Scientist: The target is a GAF domain-containing protein from the Terrabacteria group: MYEDFPRGATRAAHYSRFLELIRAYMDRDLPAIANLANFAALVAECFDDINWAGFYLFDGVKLTLGPFQGKPACTTITLDRGVCGRAATLQETVVVPDVRRFPGHIACDEASRSEIVVPLVVKGTLFGVLDVDSASLARFGEAERETLEAAAQVFIDIDPSL

The starting antibody Fv, numbered sequentially along each chain, is: VH: QVQLQQSGPELVKPGASVKISCKASGYTDDYLVISWVKQRPGEGPEWIGRIELYDGRTSSTGKFKDKATLTADKSSNTAYIHLSSLTSEDSAVYFCARFELGPLGDYWGQGTTLTVSS VL: DIQMTQSPASLSASVGEAVTITCRLSENVYNFLAWYQQKQGKSPQLLVYRASNLAEGVPSRFSGSGSGTQFSLKINSLQPEDFGTYYCQHTFGKILTFGGGTKLEIK

The predicted pose of the binder on its target:
């Protein structure tokens, strides 16, 4: 099922393959944590120039660190702080070209310079967020946003009892 | 310090369209979400929708889906609401606002009065 | 959409009295509820954010409480400048909603 990407492939080719792999790996018969662990691994494999990819899961009060790829990160995030908190409360994707210019940014990794956060909403209820960081400015544009939102929707659609 | 400055009052005929602007100034970050709120005389405020100025993404209520289009010009930090097919029911004060979830504050424009009259 | 019921719709009270305004919601918004005061001819002004925190410059006679689906704004010892209309607003999710308002008049 999993295969290495072709050498020299474009970002568009990587994102296309990523969506194929997400559809293949997201399994309604597996627990959410297993699916999210593979999801994070596929983001890290298929997106160049990122330094962190992972999830924060909502417990009804705050976001707590879930499966991820990268360096150790903040363990908890309150909904009133950071890019993750903003995406969770708005229930919309937030794209930040320069985290140092984002009001209330939480610097979990000083190397991160840009960030995208995609909320995971299941039947109107916040489940958590997908968080992807890069050490480059403005790493995440419309192609990345659309790709990550589509992948998040594949996960959301597999299990009504998440 | 932070200011939202709206365009001036509009008097228009039924069936016309209008575009109201909201220019944000007095802040140092580039990530701004602007909401639009309608308020008819004697009624409460009604949230129309919001736009992220950085990437132009919008969210709005279904009631305003075919009435209002939200756009932005990131280079001038200006948000716009375009109202189409105007009727007398669209006569209201339209506010832009920045709603913050916490101590960062809450900022409102001065309001733009729209009068739809024959 | 989250349904909001604000009560009472109108209220008459004397200077020095205490009043309480309530807001009930059809769905849990945790503590993401704000209270606004609006004077005639002016934009709404934030009083309370995240259910219970006073905005900068708001007098301590105002207090907010509640969580989940039921919230209150209390004004102790009303002053002449407290007349106007009060609104609750939830700020959780894609769609924000204002309550129907409470008009506070002097007796």
């Amino acid at each position: 099922m999993y295969e290495d990407f072709p050498r020299g492939a474009t970002r568009a080719a990587h994102y296309s393959r990523f969506l194929e792999l997400i559809r293949a790996y997201m399994d309604r018969d597996l627990p959410a944590i297993a699916n999210l662990a593979n999801f994070a691994a596929l983001v890290a494999e298929c997106f160049d120039d990122i330094n962190w990819a992972g999830f924060y899961l909502f417990d009804g009060v705050k976001l707590t660190l879930g499966p991820f790829q990268g360096k150790p990160a903040c363990t908890t995030i309150t909904l009133d702080r950071g890019v993750c908190g903003r995406a969770a409360t708005l229930q919309e994707t937030v794209v930040v070209p320069d985290v140092r210019r984002f009001p209330g940014h939480i610097a979990c990794d000083e190397a991160s310079r840009s960030e995208i956060v995609v909320p995971l909403v299941v039947k109107g209820t916040l489940f958590g967020v997908l968080d992807v960081d890069s050490a480059s400015l403005a790493r995440f544009g419309e192609a990345e946003r659309e790709t990550l939102e589509a992948a998040a929707q594949v996960f959301i659609d597999i299990d009504p009892s998440l | 310090q932070v200011q939202l400055q709206q365009s001036g009052p509009e008097l228009v005929k039924p069936g016309a369209s209008v575009k109201i602007s909201c220019k944000a100034s007095g802040y140092t970050d580039d990530y701004l979400v602007i909401s639009w709120v309608k308020q008819r005389p004697g009624e409460g405020p009604e949230w129309i929708g919001r736009i992220e100025l950085y990437d132009g993404r919008t969210s709005s209520t279904g009631k305003f889906k075919d009435k209002a289009t939200l756009t932005a010009d990131k280079s001038s930090n200006t948000a716009y609401i375009h109202l189409s097919s105007l009727t007398s029911e669209d006569s209201a004060v339209y506010f832009c606002a920045r709603f913050e979830l916490g101590p960062l504050g809450d900022y409102w424009g001065q309001g733009t009065t729209l009068t739809v009259s024959s | 959409d989250i349904q909001m019921t604000q009560s009472p719709a109108s209220l008459s009270a004397s200077v020095g009295e205490a009043v309480t305004i309530t807001c009930r919601l059809s769905e849990n918004v945790y503590n993401f509820l704000a209270w606004y005061q609006q004077k005639q001819g002016k934009s709404p002004q934030l009083l309370v954010y995240r259910a219970s925190n006073l905005a900068e410059g708001v007098p301590s006679r105002f207090s907010g409480s509640g969580s989940g689906t039921q919230f209150s704004l209390k004004i102790n010892s009303l002053q002449p400048e407290d007349f106007g209309t009060y609104y609750c607003q939830h700020t959780f999710g894609k769609i924000l909603t204002f309550g129907g308002g409470t008009k506070l008049e002097i007796k």

Colleague: Every structure and binding change here is a computational prediction, not an observation.

Scientist: What happens with glutamate in place of VH Leu32, phenylalanine in place of VH Leu101 and leucine in place of VL Phe92?

Colleague: The variant is predicted to bind far worse than the starting design, which remains the parent. Originally, VH Leu101 in CDR-H3 rests on target Thr89, VL Phe92 grazes that area, and VH Leu32 has no lasting contact. The variant cannot be placed reliably, so the cause is unclear.

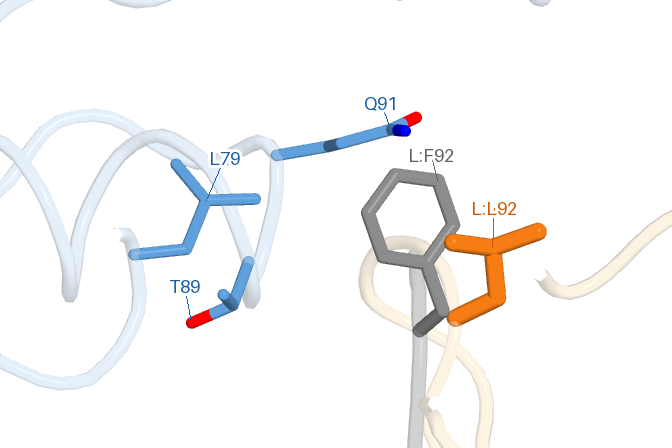
Leucine in place of VL Phe92, overlaid on the parent's pose near target Leu79, Thr89 and Gln91, with the old side chain gray, the new orange and the target blue. Throughout, dashed lines are the polar contacts of just the one model drawn; a bond that most other predictions lack is treated as absent in the text.

Scientist: And lysine in place of VH Arg50, tyrosine in place of VH Arg57 and aspartate in place of VL Gly93?

Colleague: That scores far below the parent. VH Arg50 and VL Gly93 hydrogen-bond to the target backbone at Leu90 and Thr89, respectively, while VH Arg57 pairs with target Glu149. Disturbing these links may be costly, though the new pose is uncertain.

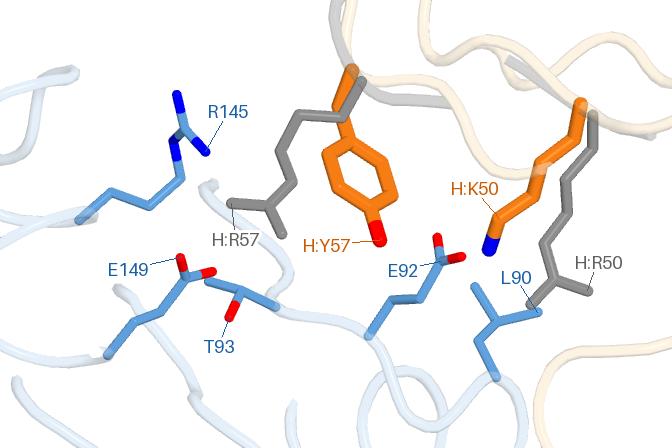
VH Tyr57 and Lys50, overlaid on the parent's pose near target Leu90, Arg145 and Glu149.

Scientist: How about serine in place of VH Tyr54, asparagine in place of VH Leu101 and leucine in place of VL Phe32?

Colleague: It underperforms in silico. The original side chains cover target Val95, Pro97, Thr89 and Leu79. Smaller or more polar ones plausibly bury less nonpolar surface, but no dependable structure confirms this.

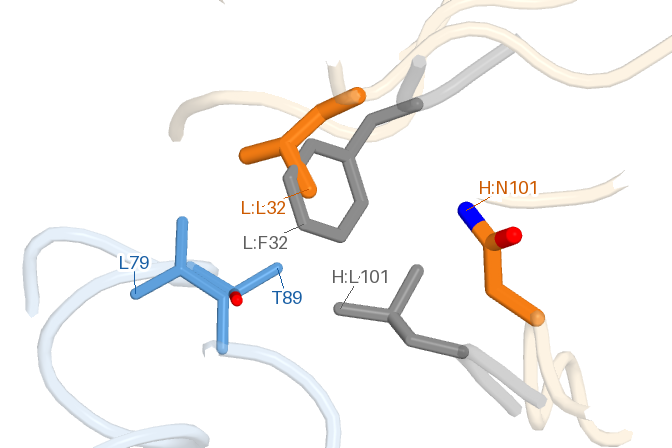
VL Leu32 and VH Asn101 with target Leu79 and Thr89.

Scientist: Take aspartate in place of VH Thr28, phenylalanine in place of VH Tyr31, glycine in place of VH Ser59 and leucine in place of VL Phe32.

Colleague: Predicted binding is much worse, and the pose is unresolved. Glycine cannot supply VH Ser59's side-chain hydrogen bonding to target Glu92, and the rings lying against target Phe102 and Leu79 change too, so several causes are possible.

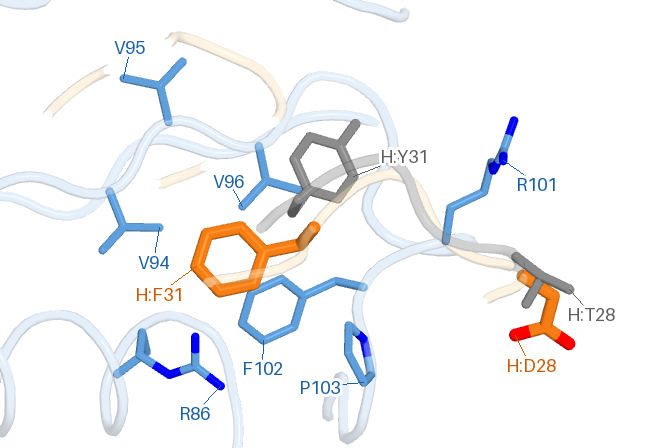
VH Phe31 and Asp28 with target Arg101, Phe102 and Pro103.

Scientist: What about aspartate in place of Thr28, asparagine in place of Asp29 and lysine in place of Arg98, all in VH?

Colleague: It scores about level with the parent, which stays. VH Asn29 lies against target Arg101 and Pro103 just as aspartate does, suggesting the charge is dispensable. The other two positions at most brush the target.

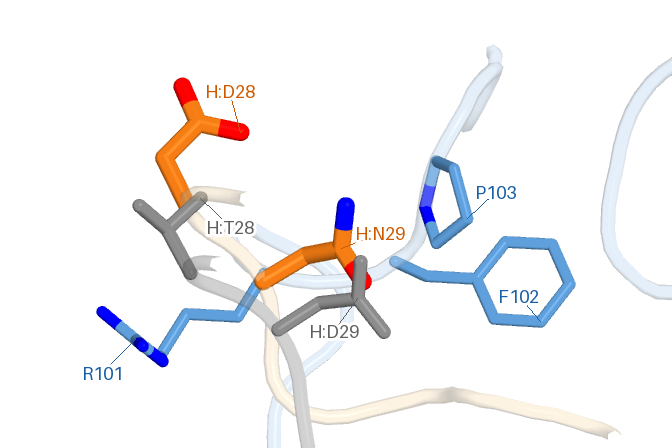
VH Asn29 and Asp28 with target Arg101, Phe102 and Pro103.

Scientist: And phenylalanine in place of VH Tyr31, glutamate in place of VH Tyr54 and glycine in place of VL Tyr30?

Colleague: This is predicted to bind worse. In order, those tyrosines meet target Phe102, Val95 with Pro97, and Phe58 with Gly60. Removing two rings probably sacrifices packing, although the new contacts are uncertain.

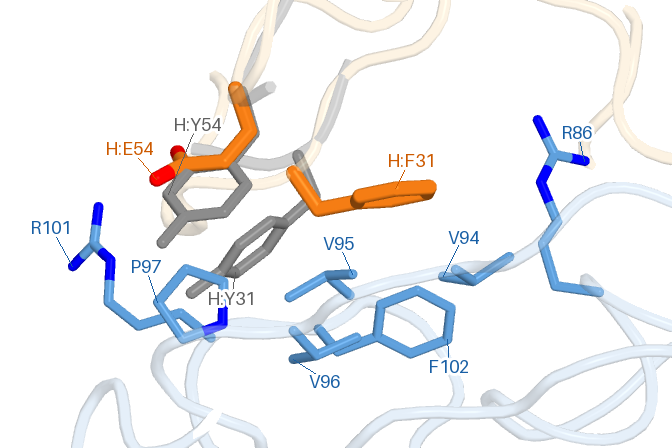
VH Phe31 and Glu54 with target Val95, Pro97 and Phe102.

Scientist: Consider threonine in place of VH Arg50, lysine in place of VH Glu52, methionine in place of VH Leu101 and tryptophan in place of VL Tyr30.

Colleague: It underperforms badly in silico, without a trustworthy pose. Threonine is probably too short for VH Arg50's hydrogen bond to target Leu90, but altered packing at target Thr89 or Phe58 could also contribute.

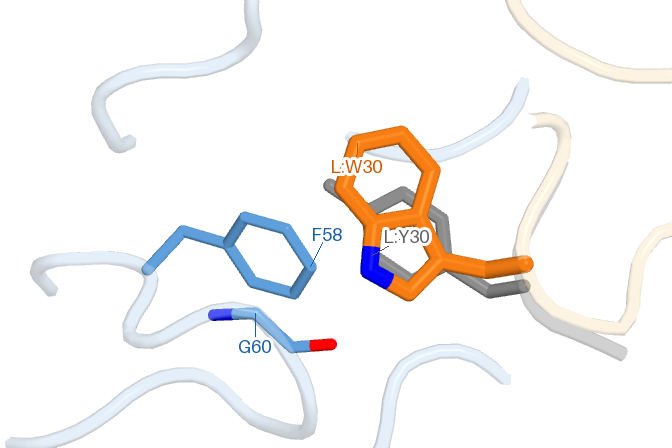
Tryptophan in place of VL Tyr30, overlaid on the parent's pose near target Phe58 and Gly60.

Scientist: Within VH, what of phenylalanine in place of Tyr31, lysine in place of both Tyr54 and Arg57, and glutamine in place of Leu104?

Colleague: That scores far below the parent, still the starting design. The geometry is unsettled, but lysine may poorly suit the nonpolar target Val95 and Pro97, where VH Tyr54 rests.

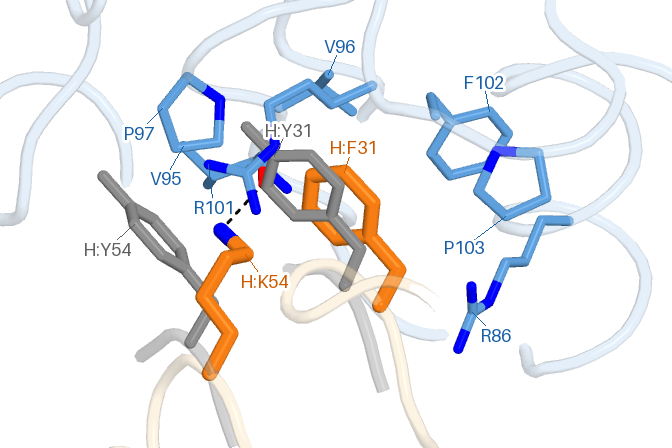
VH Phe31 and Lys54 with target Val95, Pro97 and Phe102.

Scientist: How about phenylalanine in place of VH Leu101, methionine in place of VH Asp106 and leucine in place of VL Phe92?

Colleague: This is predicted to bind far better and becomes the parent. Where leucine meets only target Thr89, VH Phe101 spans Arg86, Thr89 and Leu90, suggesting that a broad ring suits this helix face. VL Leu92 settles against target Phe58 and Thr89, replacing glancing contacts. Neither residue at VH 106 engages the target steadily.

Elsewhere, VH Tyr31 gains a backbone hydrogen bond to target Arg86, while VL Arg50 loses its salt bridge to target Asp80. No single replacement can take the credit.

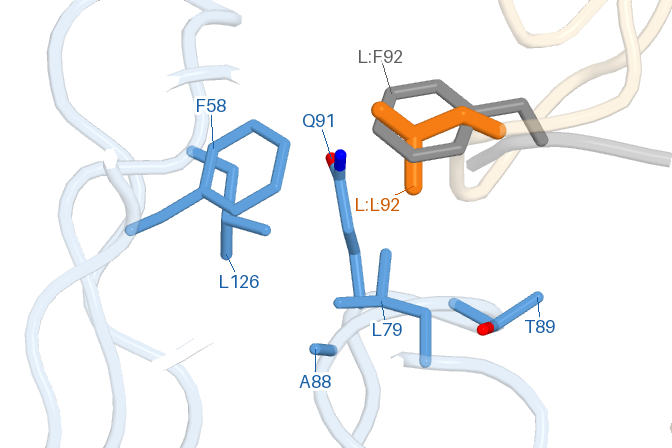
Leucine in place of VL Phe92 with target Phe58, Leu79, Thr89 and Gln91.

Scientist: And, in VH, glutamate in place of Leu32, serine in place of Glu52, phenylalanine in place of Tyr54 and alanine in place of Pro103?

Colleague: It outperforms the parent in silico, so all four carry forward. Their own contacts hardly explain it: VH Ser52 gives up target Leu90, VH Phe54 leaves target Pro97 to skim Val94 and Val95, and the others have no stable contact. The benefit may be indirect, since VH Leu104 now reaches target Thr89 and VL Arg50 regains its salt bridge.

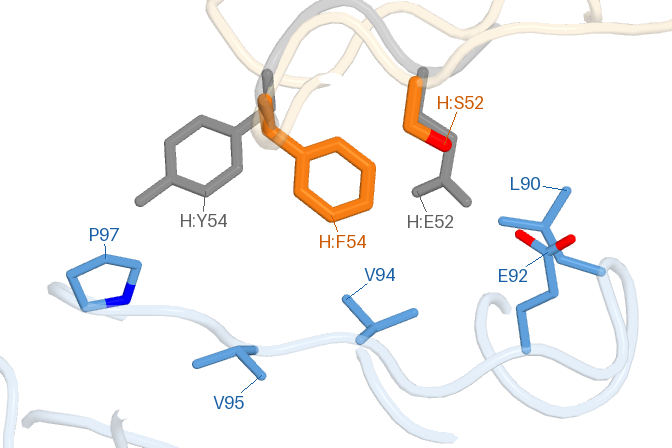
VH Phe54 and Ser52 with target Leu90, Val94, Val95 and Pro97.

Scientist: What about threonine in place of VH Phe99, tyrosine in place of VH Phe101 and proline in place of VL Gly93?

Colleague: The variant scores far below the new parent and has no reliable placement. All three original residues engage target Thr89. Proline lacks an amide hydrogen and restricts the backbone, so it might disrupt glycine's hydrogen bond, while the other replacements might loosen the helix packing.

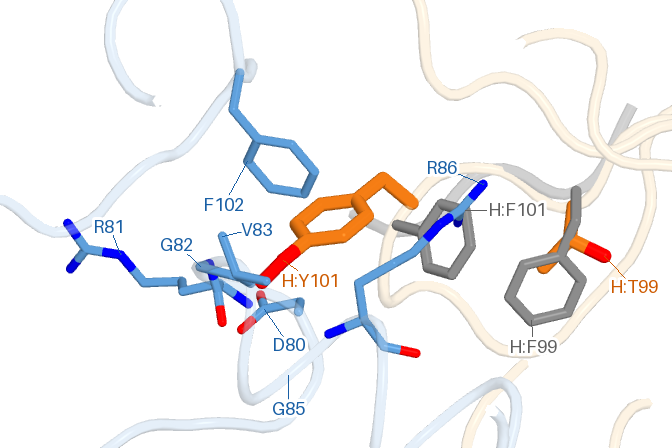
VH Tyr101 and Thr99 with target Asp80, Gly82 and Arg86.

Scientist: Take phenylalanine in place of VH Asp29, leucine in place of VH Phe101, tyrosine in place of VH Met106 and tyrosine in place of VL Phe32.

Colleague: Binding is predicted to be far worse. VH Leu101 leaves the helix and only grazes target Asp80, and VH Phe29 loses target Pro103. VL Tyr32 adds a hydrogen bond to the backbone of target Val61, apparently too little compensation.

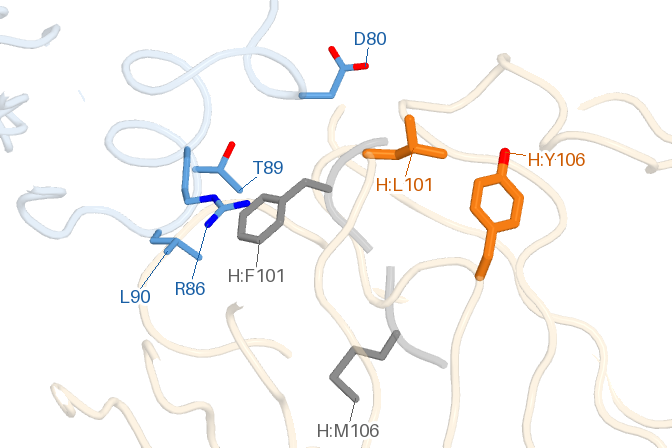
VH Leu101 and Tyr106 with target Asp80, Arg86, Thr89 and Leu90.

Scientist: And phenylalanine in place of VH Val33, tyrosine in place of VH Phe101 and threonine in place of VL Tyr30?

Colleague: It underperforms by a wide margin in silico. VH Tyr101 keeps target Arg86 and bonds to the Gly82 backbone but loses Thr89 and Leu90, so its hydroxyl may draw the ring away. VL Thr30 scarcely reaches target Phe58 and Gly60, although VH Phe33 retains target Leu90.

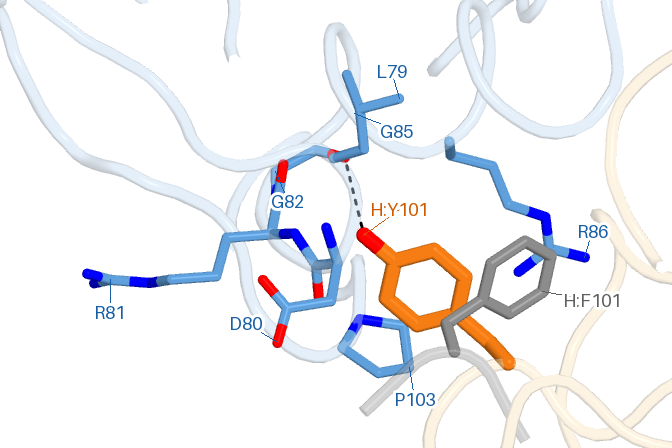
Tyrosine in place of VH Phe101 with target Gly82 and Arg86.

Scientist: What happens with phenylalanine in place of VH Asp29, leucine in place of VH Phe101 and tyrosine in place of VL Phe32?

Colleague: That scores below the parent. VH Leu101 holds target Arg86 and Leu90 but not Thr89, and VH Phe29 again loses target Pro103. The earlier variant that also carries VH Tyr106 fares worse still, which favors methionine there, though neither makes steady target contact.

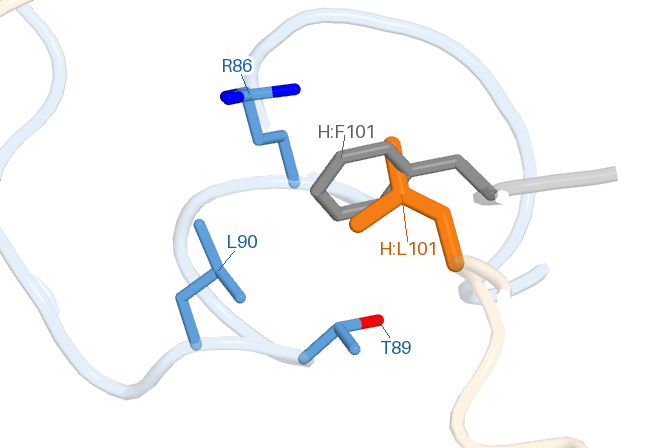
Leucine in place of VH Phe101 with target Arg86, Thr89 and Leu90.

Scientist: Consider asparagine in place of VH Arg57, phenylalanine in place of both VH Leu104 and VL Leu92, and leucine in place of VL Gly93.

Colleague: It is predicted to bind much worse. Both new rings find contacts, but VL positions 92 and 93 lose target Thr89, including the backbone hydrogen bond. VH Asn57 trades a salt bridge with target Glu142 for a hydrogen bond to Glu92. Either loss could matter.

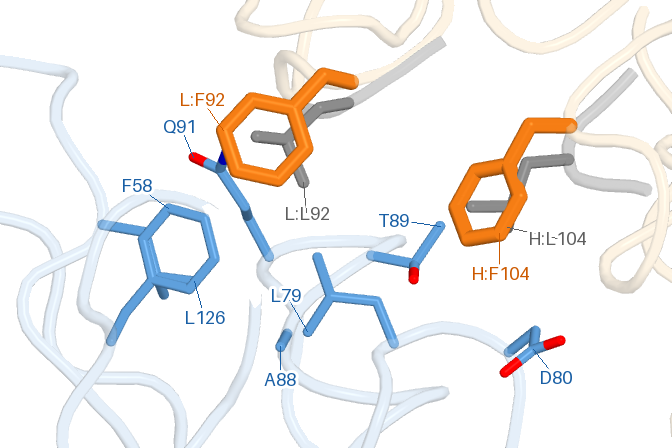
VL Phe92 and VH Phe104 with target Phe58, Leu79, Thr89 and Leu126.

Scientist: How about aspartate in place of VH Tyr31, phenylalanine in place of VH Arg50, leucine in place of VH Phe54 and arginine in place of VL Tyr30?

Colleague: It scores far below the parent, with no clear pose. The replacements remove rings that cover target Val96, Phe102, Pro103 and Phe58, plus the arginine that bonds to target Leu90 and Glu92, probably weakening several anchors at once.

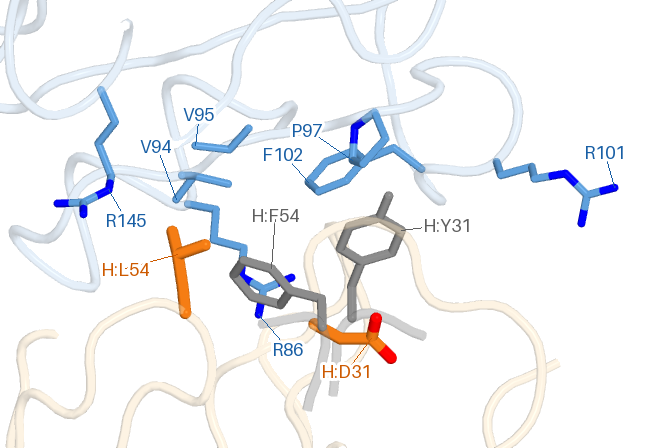
VH Asp31 and Leu54 with target Arg86, Val95 and Phe102.

Scientist: Which design is best overall?

Colleague: The one with VH Glu32, Ser52, Phe54, Phe101, Ala103 and Met106, plus VL Leu92: VH: QVQLQQSGPELVKPGASVKISCKASGYTDDYEVISWVKQRPGEGPEWIGRISLFDGRTSSTGKFKDKATLTADKSSNTAYIHLSSLTSEDSAVYFCARFEFGALGMYWGQGTTLTVSS VL: DIQMTQSPASLSASVGEAVTITCRLSENVYNFLAWYQQKQGKSPQLLVYRASNLAEGVPSRFSGSGSGTQFSLKINSLQPEDFGTYYCQHTLGKILTFGGGTKLEIK

It is predicted to bind far better than the start, with a confidently modelled interface. It includes every replacement from the poorly scoring first variant, so their effects appear to depend on context.

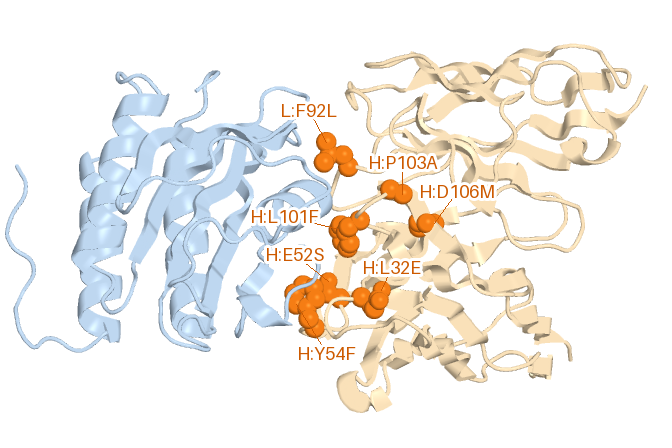
The final complex, with the target pale blue, the binder pale orange and the replaced side chains as orange spheres.

Scientist: What does this target want from a binder?

Colleague: The predictions favor nonpolar cover around target Thr89 and Leu90: rings at VH 99 and 101, and aliphatic side chains at VH 33, VH 104 and VL 92. Aromatics flank this core, with VH Tyr31 against target Phe102, and VL Tyr30 and Phe32 against target Phe58.

They also favor hydrogen bonds to the target backbone from VH Arg50 and VL Gly93, and complementary charges: VH Asp30, Asp55 and Arg57 face target Arg101, Arg145 and Glu142, and VL Arg50 faces target Asp80.

They disfavor variants with leucine or tyrosine in place of VH Phe101, bulkier residues at VL 93, or the loss of VH Arg50 or the flanking rings, though each of these is seen only alongside other replacements.